Mutations in a minibinder against bacterial acetaldehyde dehydrogenase

The target was a bacterial acetaldehyde dehydrogenase.

Target sequence: MVERVLATNAALETIGRLRNKHGPLMFHQSGGCSYGSAPMCHLDREFTLGRNDIRLGEIGGCPVYMDADQFENYRHVQLTIDVAVGHGSAFSMETPEGLRFLMRSRNLTNEEEAALKNAEQSDGARTRHEGERING

Starting binder sequence: GPLEEFGREVLQIAERFGLADPDVKADLEAFRRFTPGARKERLQQFEDEMLAAVREHPGLSEAQKREAARQIRAVFAKARAN

Here is the predicted structure of the unmutated complex.
């Protein structure tokens, strides 16, 4: 099964340390981000998801969200979150540690893109009981 | 409202002084998403980051840095009063 978003071992190690220190985290990329920018890492309890946010997957036990309009720029790629020494964004949880999350991408094949589209559409169907099967 | 006005003022300062950090827009979008309590706490952090960007700006004169800092502090003081 192909995943929309992955993380390197270095990113997973950083996420684990941040989770141990701060509790539950989440990742979000807004429509205001330049193409290729990493999603920001926030405390789950402090950040409010908007109506236009979609869930891309999970890294290090943390859900990853993106603005749906922004996601149109990424439909054709798989994302990998990495981390390096650097100055992260002001509100991202890795920034006080002198680190910056990075986002790399690779093109999906047509088969991979179709598989991701089907999985993302059927996610709602998997959460429904069989006896109430509905259009969504 | 006050949050939209704050965002406009921050972007105007960034443009005026060439703080052309692509993250300023993203920072404002994140700021709007924080709970009200988290916004209060994060306001100081946001101000500190903008002031640091001014201090480290390679293209601003010392007079420009002082004026940018003054405008940043004024906008954030106003935001704290709201």
């Amino acid at each position: 099964m192909v995943e929309r978003v992955l993380a390197t071992n270095a990113a997973l190690e950083t996420i684990g340390r941040l989770r141990n220190k701060h509790g539950p985290l989440m990742f979000h990329q807004s429509g205001g981000c330049s193409y290729g920018s990493a999603p920001m890492c926030h405390l789950d309890r402090e950040f409010t998801l908007g109506r236009n946010d979609i869930r891309l997957g999970e890294i290090g036990g943390c859900p990853v969200y993106m603005d749906a309009d922004q996601f149109e720029n990424y439909r054709h790629v798989q994302l990998t979150i990495d981390v390096a020494v650097g100055h992260g964004s002001a509100f991202s949880m890795e920034t006080p540690e002198g680190l910056r999350f990075l986002m790399r991408s690779r093109n999906l094949t047509n088969e991979e893109e179709a598989a991701l589209k089907n999985a993302e559409q059927s996610d709602g169907a998997r959460t429904r009981h069989e006896g109430e099967r509905i259009n969504g | 409202g006050p949050l939209e006005e704050f965002g406009r003022e921050v972007l105007q300062i960034a443009e005026r002084f060439g703080l052309a950090d692509p993250d300023v827009k993203a920072d404002l979008e994140a700021f709007r998403r924080f709970t009200p309590g988290a916004r209060k706490e994060r306001l100081q952090q946001f101000e500190d980051e903008m002031l640091a960007a001014v201090r480290e700006h390679p293209g601003l004169s010392e007079a420009q840095k002082r004026e940018a800092a003054r405008q940043i502090r004024a906008v954030f003081a106003k935001a704290r009063a709201n």

Nothing was measured in the lab: all structures were predicted, and each effect was judged from the computed interface.

The first design carried R42V and underperformed the starting binder in silico. Arg42, in the binder's third helix, had formed a salt bridge with target Glu46 and rested against target Phe91. Valine kept only the Phe91 contact. Elsewhere, binder Gln45 lost its hydrogen bond to the backbone of target Ala90, while binder Asp27 gained one to target Ser89. A beta-branched side chain may have fitted this helical site poorly, so the lost charge was not necessarily the cause. The starting binder remained the parent.

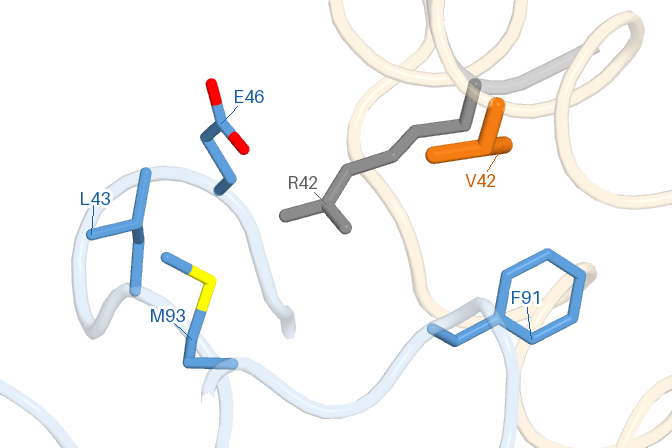
R42V near target Leu43, Glu46, Phe91 and Met93, with the old side chain in gray, the new one in orange and target residues in blue. Each close-up shows one of several predicted models, with close polar atoms joined by dashes; some don't hold up in repeat predictions, and the text doesn't count them.

P22A left computed binding about the same. Pro22, in the binder's second helix, had only grazed target Gly32 and Ser34, and alanine made no lasting contact. There seemed to be little to lose at this edge of the interface, and the mutation was not kept.

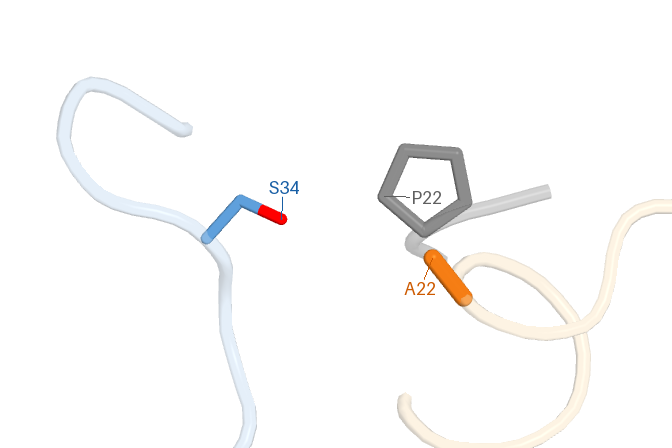
P22A beside target Ser34.

With R42N, the predicted effect was neutral. Like valine, asparagine stayed against target Phe91 and gave up the salt bridge to target Glu46. Loss of that bridge alone therefore could not account for the valine result, which more likely reflected side-chain shape or polarity. The parent kept Arg42.

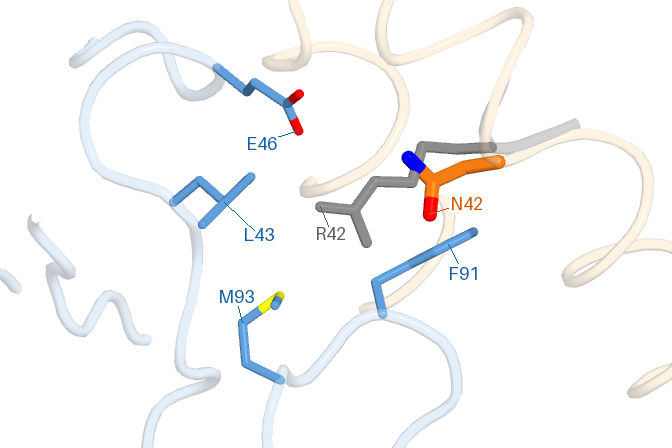
R42N with target Leu43, Glu46, Phe91 and Met93.

Predicted affinity held steady with D23E. Asp23, in the binder's second helix, had paired with target Arg100, whereas the longer glutamate found no stable partner despite having the same charge. Salt bridges open to water often contribute little, which may have been the case here. The parent was unchanged.

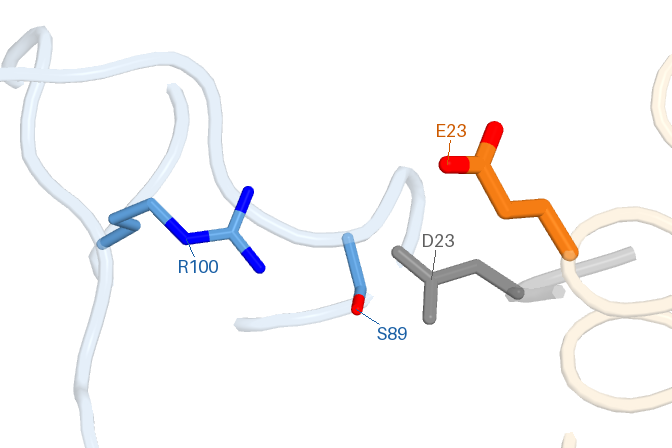
D23E near target Ser89 and Arg100.

The E29H design performed on a par with the parent in silico and was set aside. Both glutamate and histidine lay against target Ser30 from the binder's second helix, suggesting that contact with this target loop did not require a negative charge.

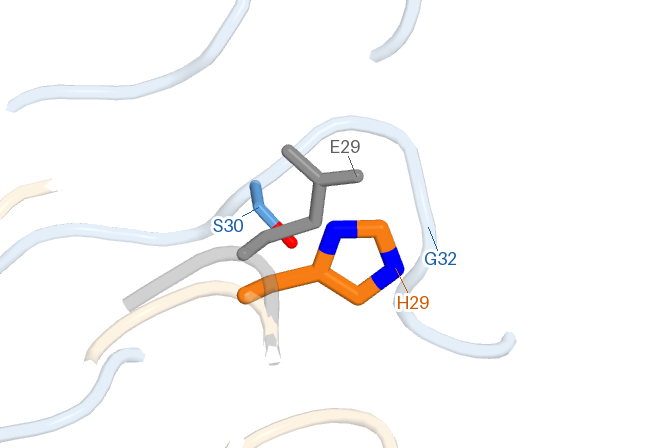
E29H beside target Ser30 and Gly32.

Computed binding went down with A38R. Ala38, in the binder's third helix, had sat against target Glu46. Arginine kept that contact and added a salt bridge, but binder Arg42 lost its own bridge to the same glutamate. The new ion pair thus only replaced an existing one, and arginines a helical turn apart may have repelled each other while competing for it. The mutation was dropped.

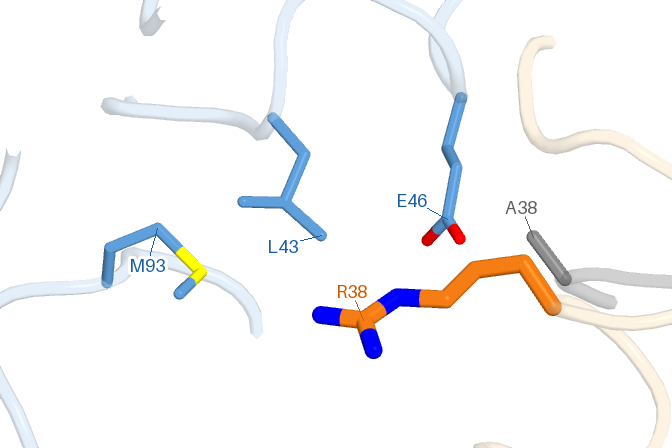
A38R with target Leu43, Glu46 and Met93.

E49H improved the modelled interface. Glu49, in the binder's third helix, had hydrogen-bonded to target His87 and touched target Ala90. Histidine gave up the hydrogen bond and lay against both Ser89 and Ala90 of that loop. Binder Asp27 also gained contact with target Ala90, binder Phe34 reached target Glu46, and binder Glu41 no longer sat close to the like charge of that glutamate. The flat, largely uncharged ring may have seated the binder better against the loop. This design became the parent.

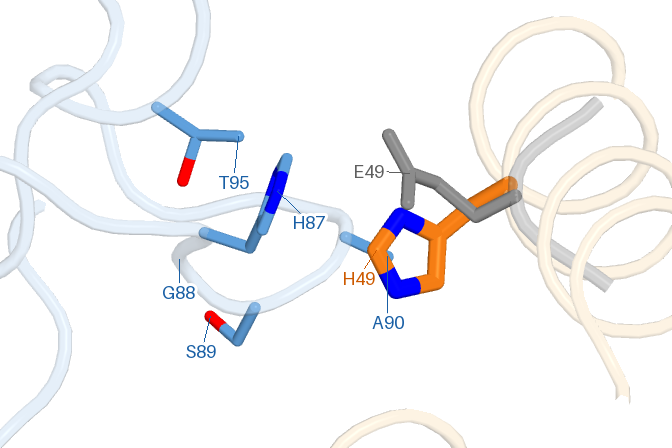
E49H among target His87, Gly88, Ser89, Ala90 and Thr95.

On the new parent, E29D made no appreciable difference to predicted affinity. Binder Glu29 by now hydrogen-bonded to target Ser30 and to the backbone of target Gly32, besides resting on Ser30. Aspartate reproduced all of this, so the shorter acid apparently had enough reach. Glu29 was retained.

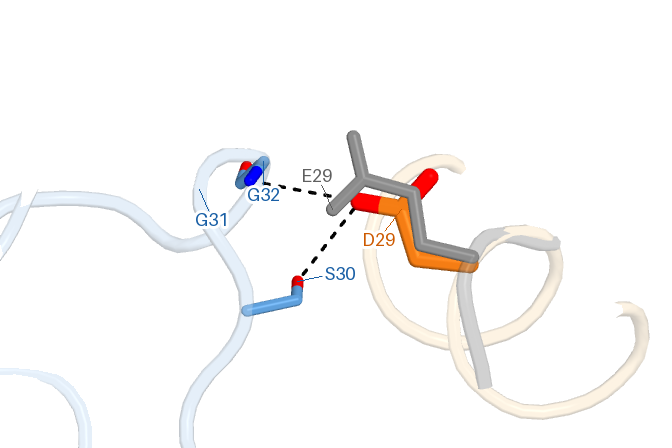
E29D next to target Ser30, Gly31 and Gly32.

The predicted effect of A26G was neutral. Ala26, in the binder's second helix, had leaned on target Cys33, while glycine only brushed target Ser30, Gly32, Cys33 and Met40. The methyl group appeared to contribute little, and the parent stayed as it was.

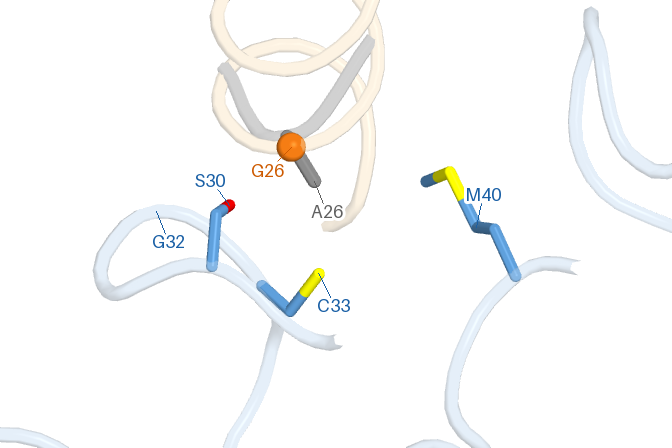
A26G facing target Ser30, Gly32, Cys33 and Met40.

Predicted affinity decreased with D27W. Like the aspartate it replaced in the second helix, tryptophan contacted target Ala90 and Phe91, but its surroundings shifted. Binder His49 left target Ser89 and hydrogen-bonded to the Ala90 backbone, binder Ala30 met target Met40, and binder Glu41 again approached target Glu46. A bulky, mostly nonpolar group may have disturbed the fit against a loop better matched by a small polar residue. The mutation was not carried forward.

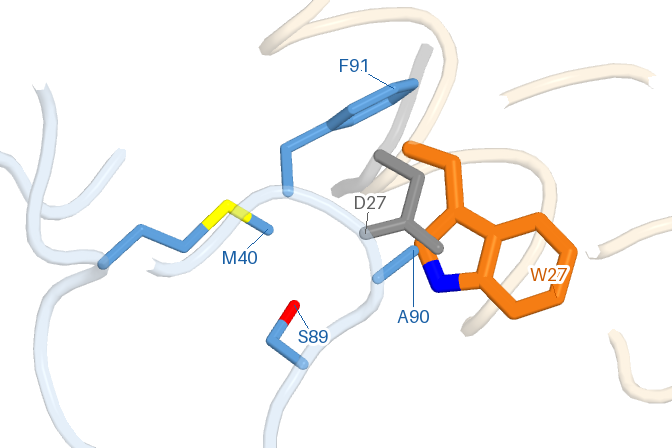
D27W with target Met40, Ser89, Ala90 and Phe91.

F31Y neither raised nor lowered computed binding noticeably. Either aromatic ring at this second-helix position lay against target Phe91, and the added hydroxyl found no hydrogen-bond partner on the target. The parent kept Phe31.

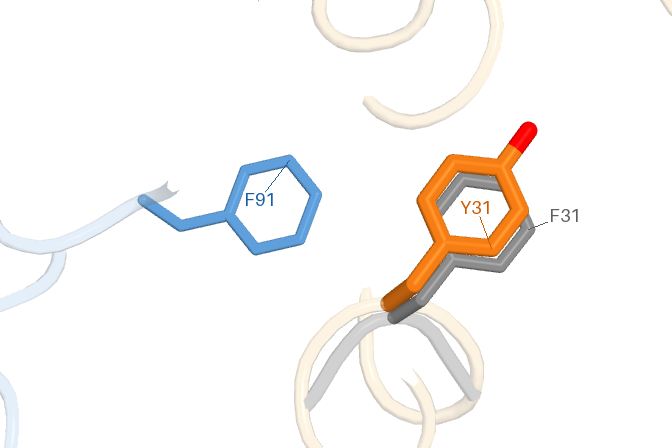
F31Y beside target Phe91.

The R42K design outperformed the parent in silico. Lysine preserved both the salt bridge to target Glu46 and the contact with target Phe91. Elsewhere, binder Gln45 lost its hydrogen bond to the target Ala90 backbone and binder Glu41 came near the like-charged Glu46, so the contacts did not explain the gain. Possibly lysine's slim, flexible chain fitted more easily than arginine's broad guanidinium group. The design, now carrying E49H+R42K, became the parent.

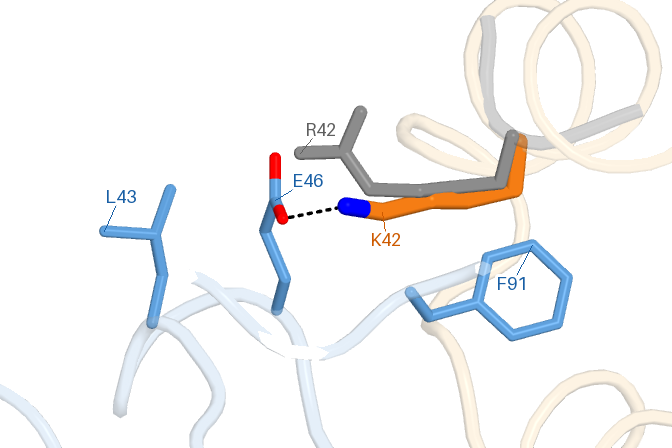
R42K near target Leu43, Glu46 and Phe91.

H57N left the modelled interface essentially unchanged and was not adopted. The position lay in a binder loop, where neither histidine nor asparagine made a persistent contact with the target, consistent with the lack of effect.

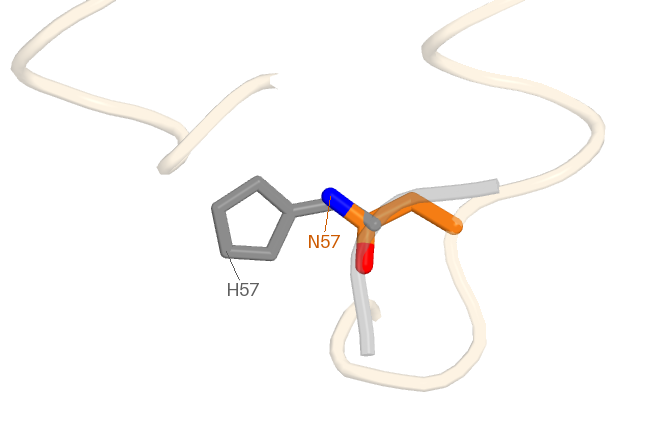
H57N, with no target residue close enough to be drawn.

With R33V, computed binding went down sharply. Arg33, at the end of the binder's second helix, had lain against target Phe47, hydrogen-bonded with target Thr48 and formed a salt bridge with target Asp53. Valine kept the Phe47 contact and the bonds made by the binder's main chain, but lost the salt bridge and the side-chain bond to the Thr48 backbone. Binder Glu29 also lost its hydrogen bonds to target Ser30 and Gly32. Arginine's length and charged tip probably anchored this whole polar region, and it was retained.

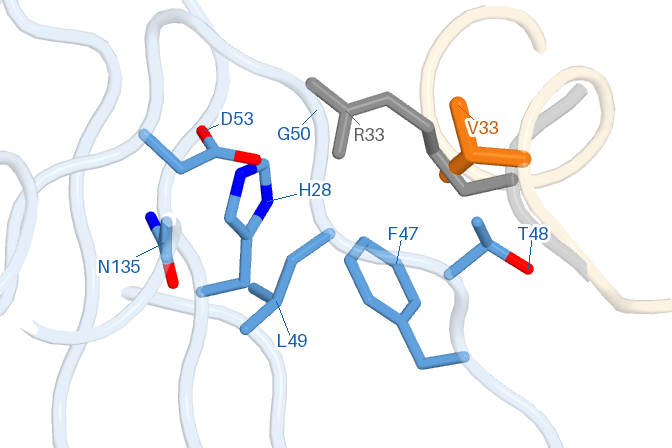
R33V among target residues including His28, Phe47, Thr48 and Asp53.

F34N had a strongly negative predicted effect. Phe34, in the binder loop following the second helix, had nestled among target His42, Glu46, Phe47 and Phe91. Asparagine made only glancing contact with target Glu46 and Thr48, and a restored hydrogen bond from binder Gln45 to the target Ala90 backbone did not compensate. The small amide presumably left this largely aromatic pocket unfilled. Phe34 stayed in the parent.

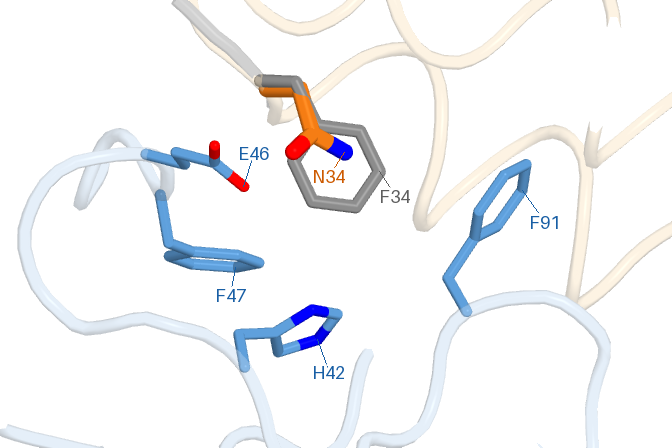
F34N with target His42, Glu46, Phe47 and Phe91.

Q45V roughly matched the parent in silico and was not kept. Glutamine and valine both touched target Phe91 from the binder's third helix. In this parent the glutamine made no hydrogen bond to the target, which may be why its amide was dispensable.

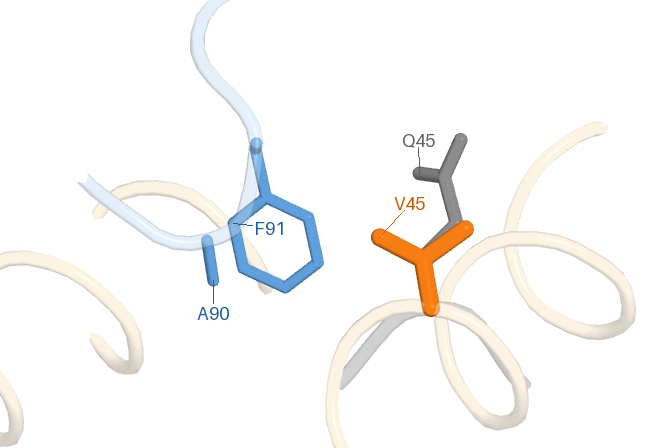
Q45V near target Ala90 and Phe91.

Predicted affinity stayed level with A26Q. Binder Ala26 only skimmed target Ser30, Cys33 and Met40 in this parent, and glutamine made firmer contact with Cys33 and Met40. Together with the glycine result, this suggested a tolerant position where extra contact brought no net benefit. Alanine was retained.

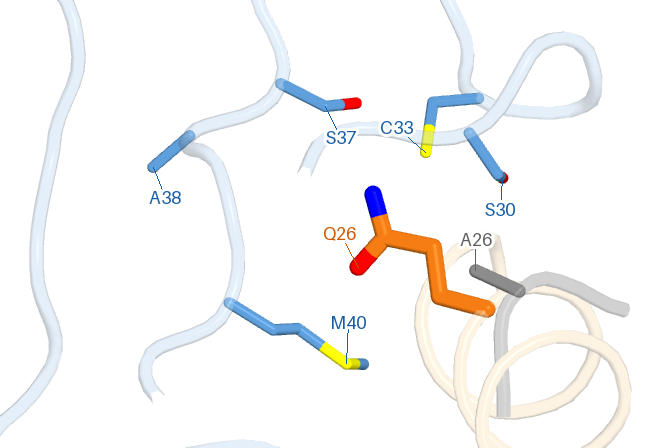
A26Q facing target Ser30, Cys33, Ser37, Ala38 and Met40.

A38I produced no clear change in computed binding. Isoleucine rested on target Glu46 as alanine had. Binder Gln45 and His49 gained hydrogen bonds to the target backbone at Ala90 and Gly88, respectively, and binder Glu41 was no longer close to Glu46. However, binder Phe34 lost contact with target Phe47, as did binder Thr35 with Glu46. These shifts may have cancelled out, and bulk alone seemed unlikely to explain the earlier arginine result. The parent was unchanged.

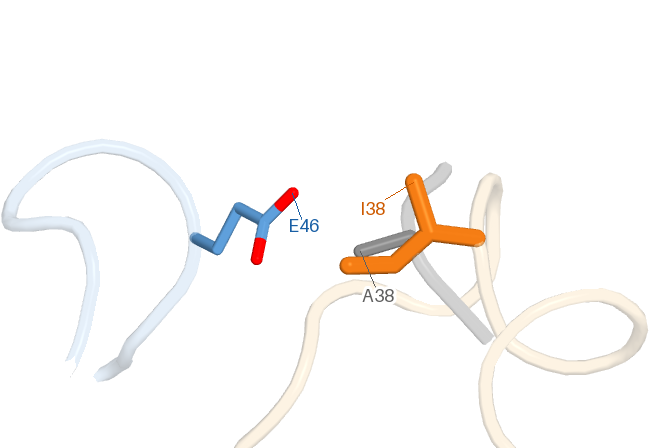
A38I beside target Glu46.

The modelled interface deteriorated with D27I. In this parent, binder Asp27 hydrogen-bonded to the backbone of target Ala90 while touching Ala90 and Phe91. Isoleucine kept the packing but could not form the bond. Binder Ala30 gained contact with target Phe91, and binder His49 lost contact with target Ser89, as it had with tryptophan. Both results pointed to a preference for a small polar side chain here, and the mutation was discarded.

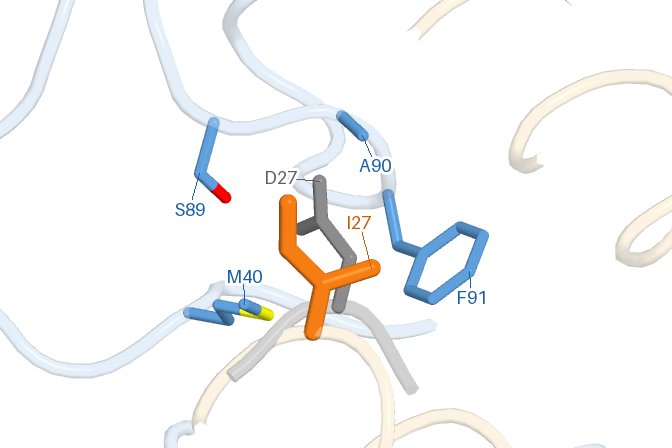
D27I with target Met40, Ser89, Ala90 and Phe91.

The best design overall carried E49H+R42K. It outperformed the starting binder in silico by a wide margin, and its interface was predicted with confidence.

Final binder sequence: GPLEEFGREVLQIAERFGLADPDVKADLEAFRRFTPGARKEKLQQFEDHMLAAVREHPGLSEAQKREAARQIRAVFAKARAN

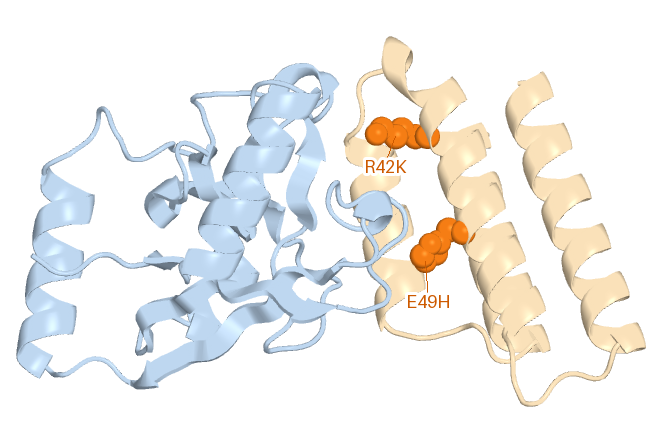
The final complex, with the target in pale blue, the binder in pale orange and the side chains changed by E49H+R42K as orange spheres.

Taken together, the predictions favored a binder built around Arg33 and Phe34, where mutations cost the most. Position 33 called for a long, positively charged side chain able to reach target Asp53 and the Thr48 backbone. Position 34 called for a large nonpolar ring among target His42, Glu46, Phe47 and Phe91. Only one replacement was tried at each. Main-chain hydrogen bonds from binder Arg33 and Thr35 to target Thr48 and Glu46 supported this segment, while binder residues 27, 31, 42, 45 and 46 joined Phe34 around target Phe91.

Beside that core, the predictions favored histidine over glutamate at binder position 49, against target Ser89 and Ala90, and a small polar aspartate at position 27, facing the same loop. At binder position 42, between target Glu46 and Phe91, lysine did best, arginine and asparagine were comparable, and valine did worst. Binder positions 22, 23, 26, 29, 31, 45 and 57 tolerated the mutations tried without gaining from them, and position 38 accepted alanine or isoleucine. The changes to avoid in the binder, as modelled, were shortening Arg33 or Phe34, placing a bulky hydrophobic residue at 27, putting valine at 42, and adding an arginine at 38 to compete for target Glu46.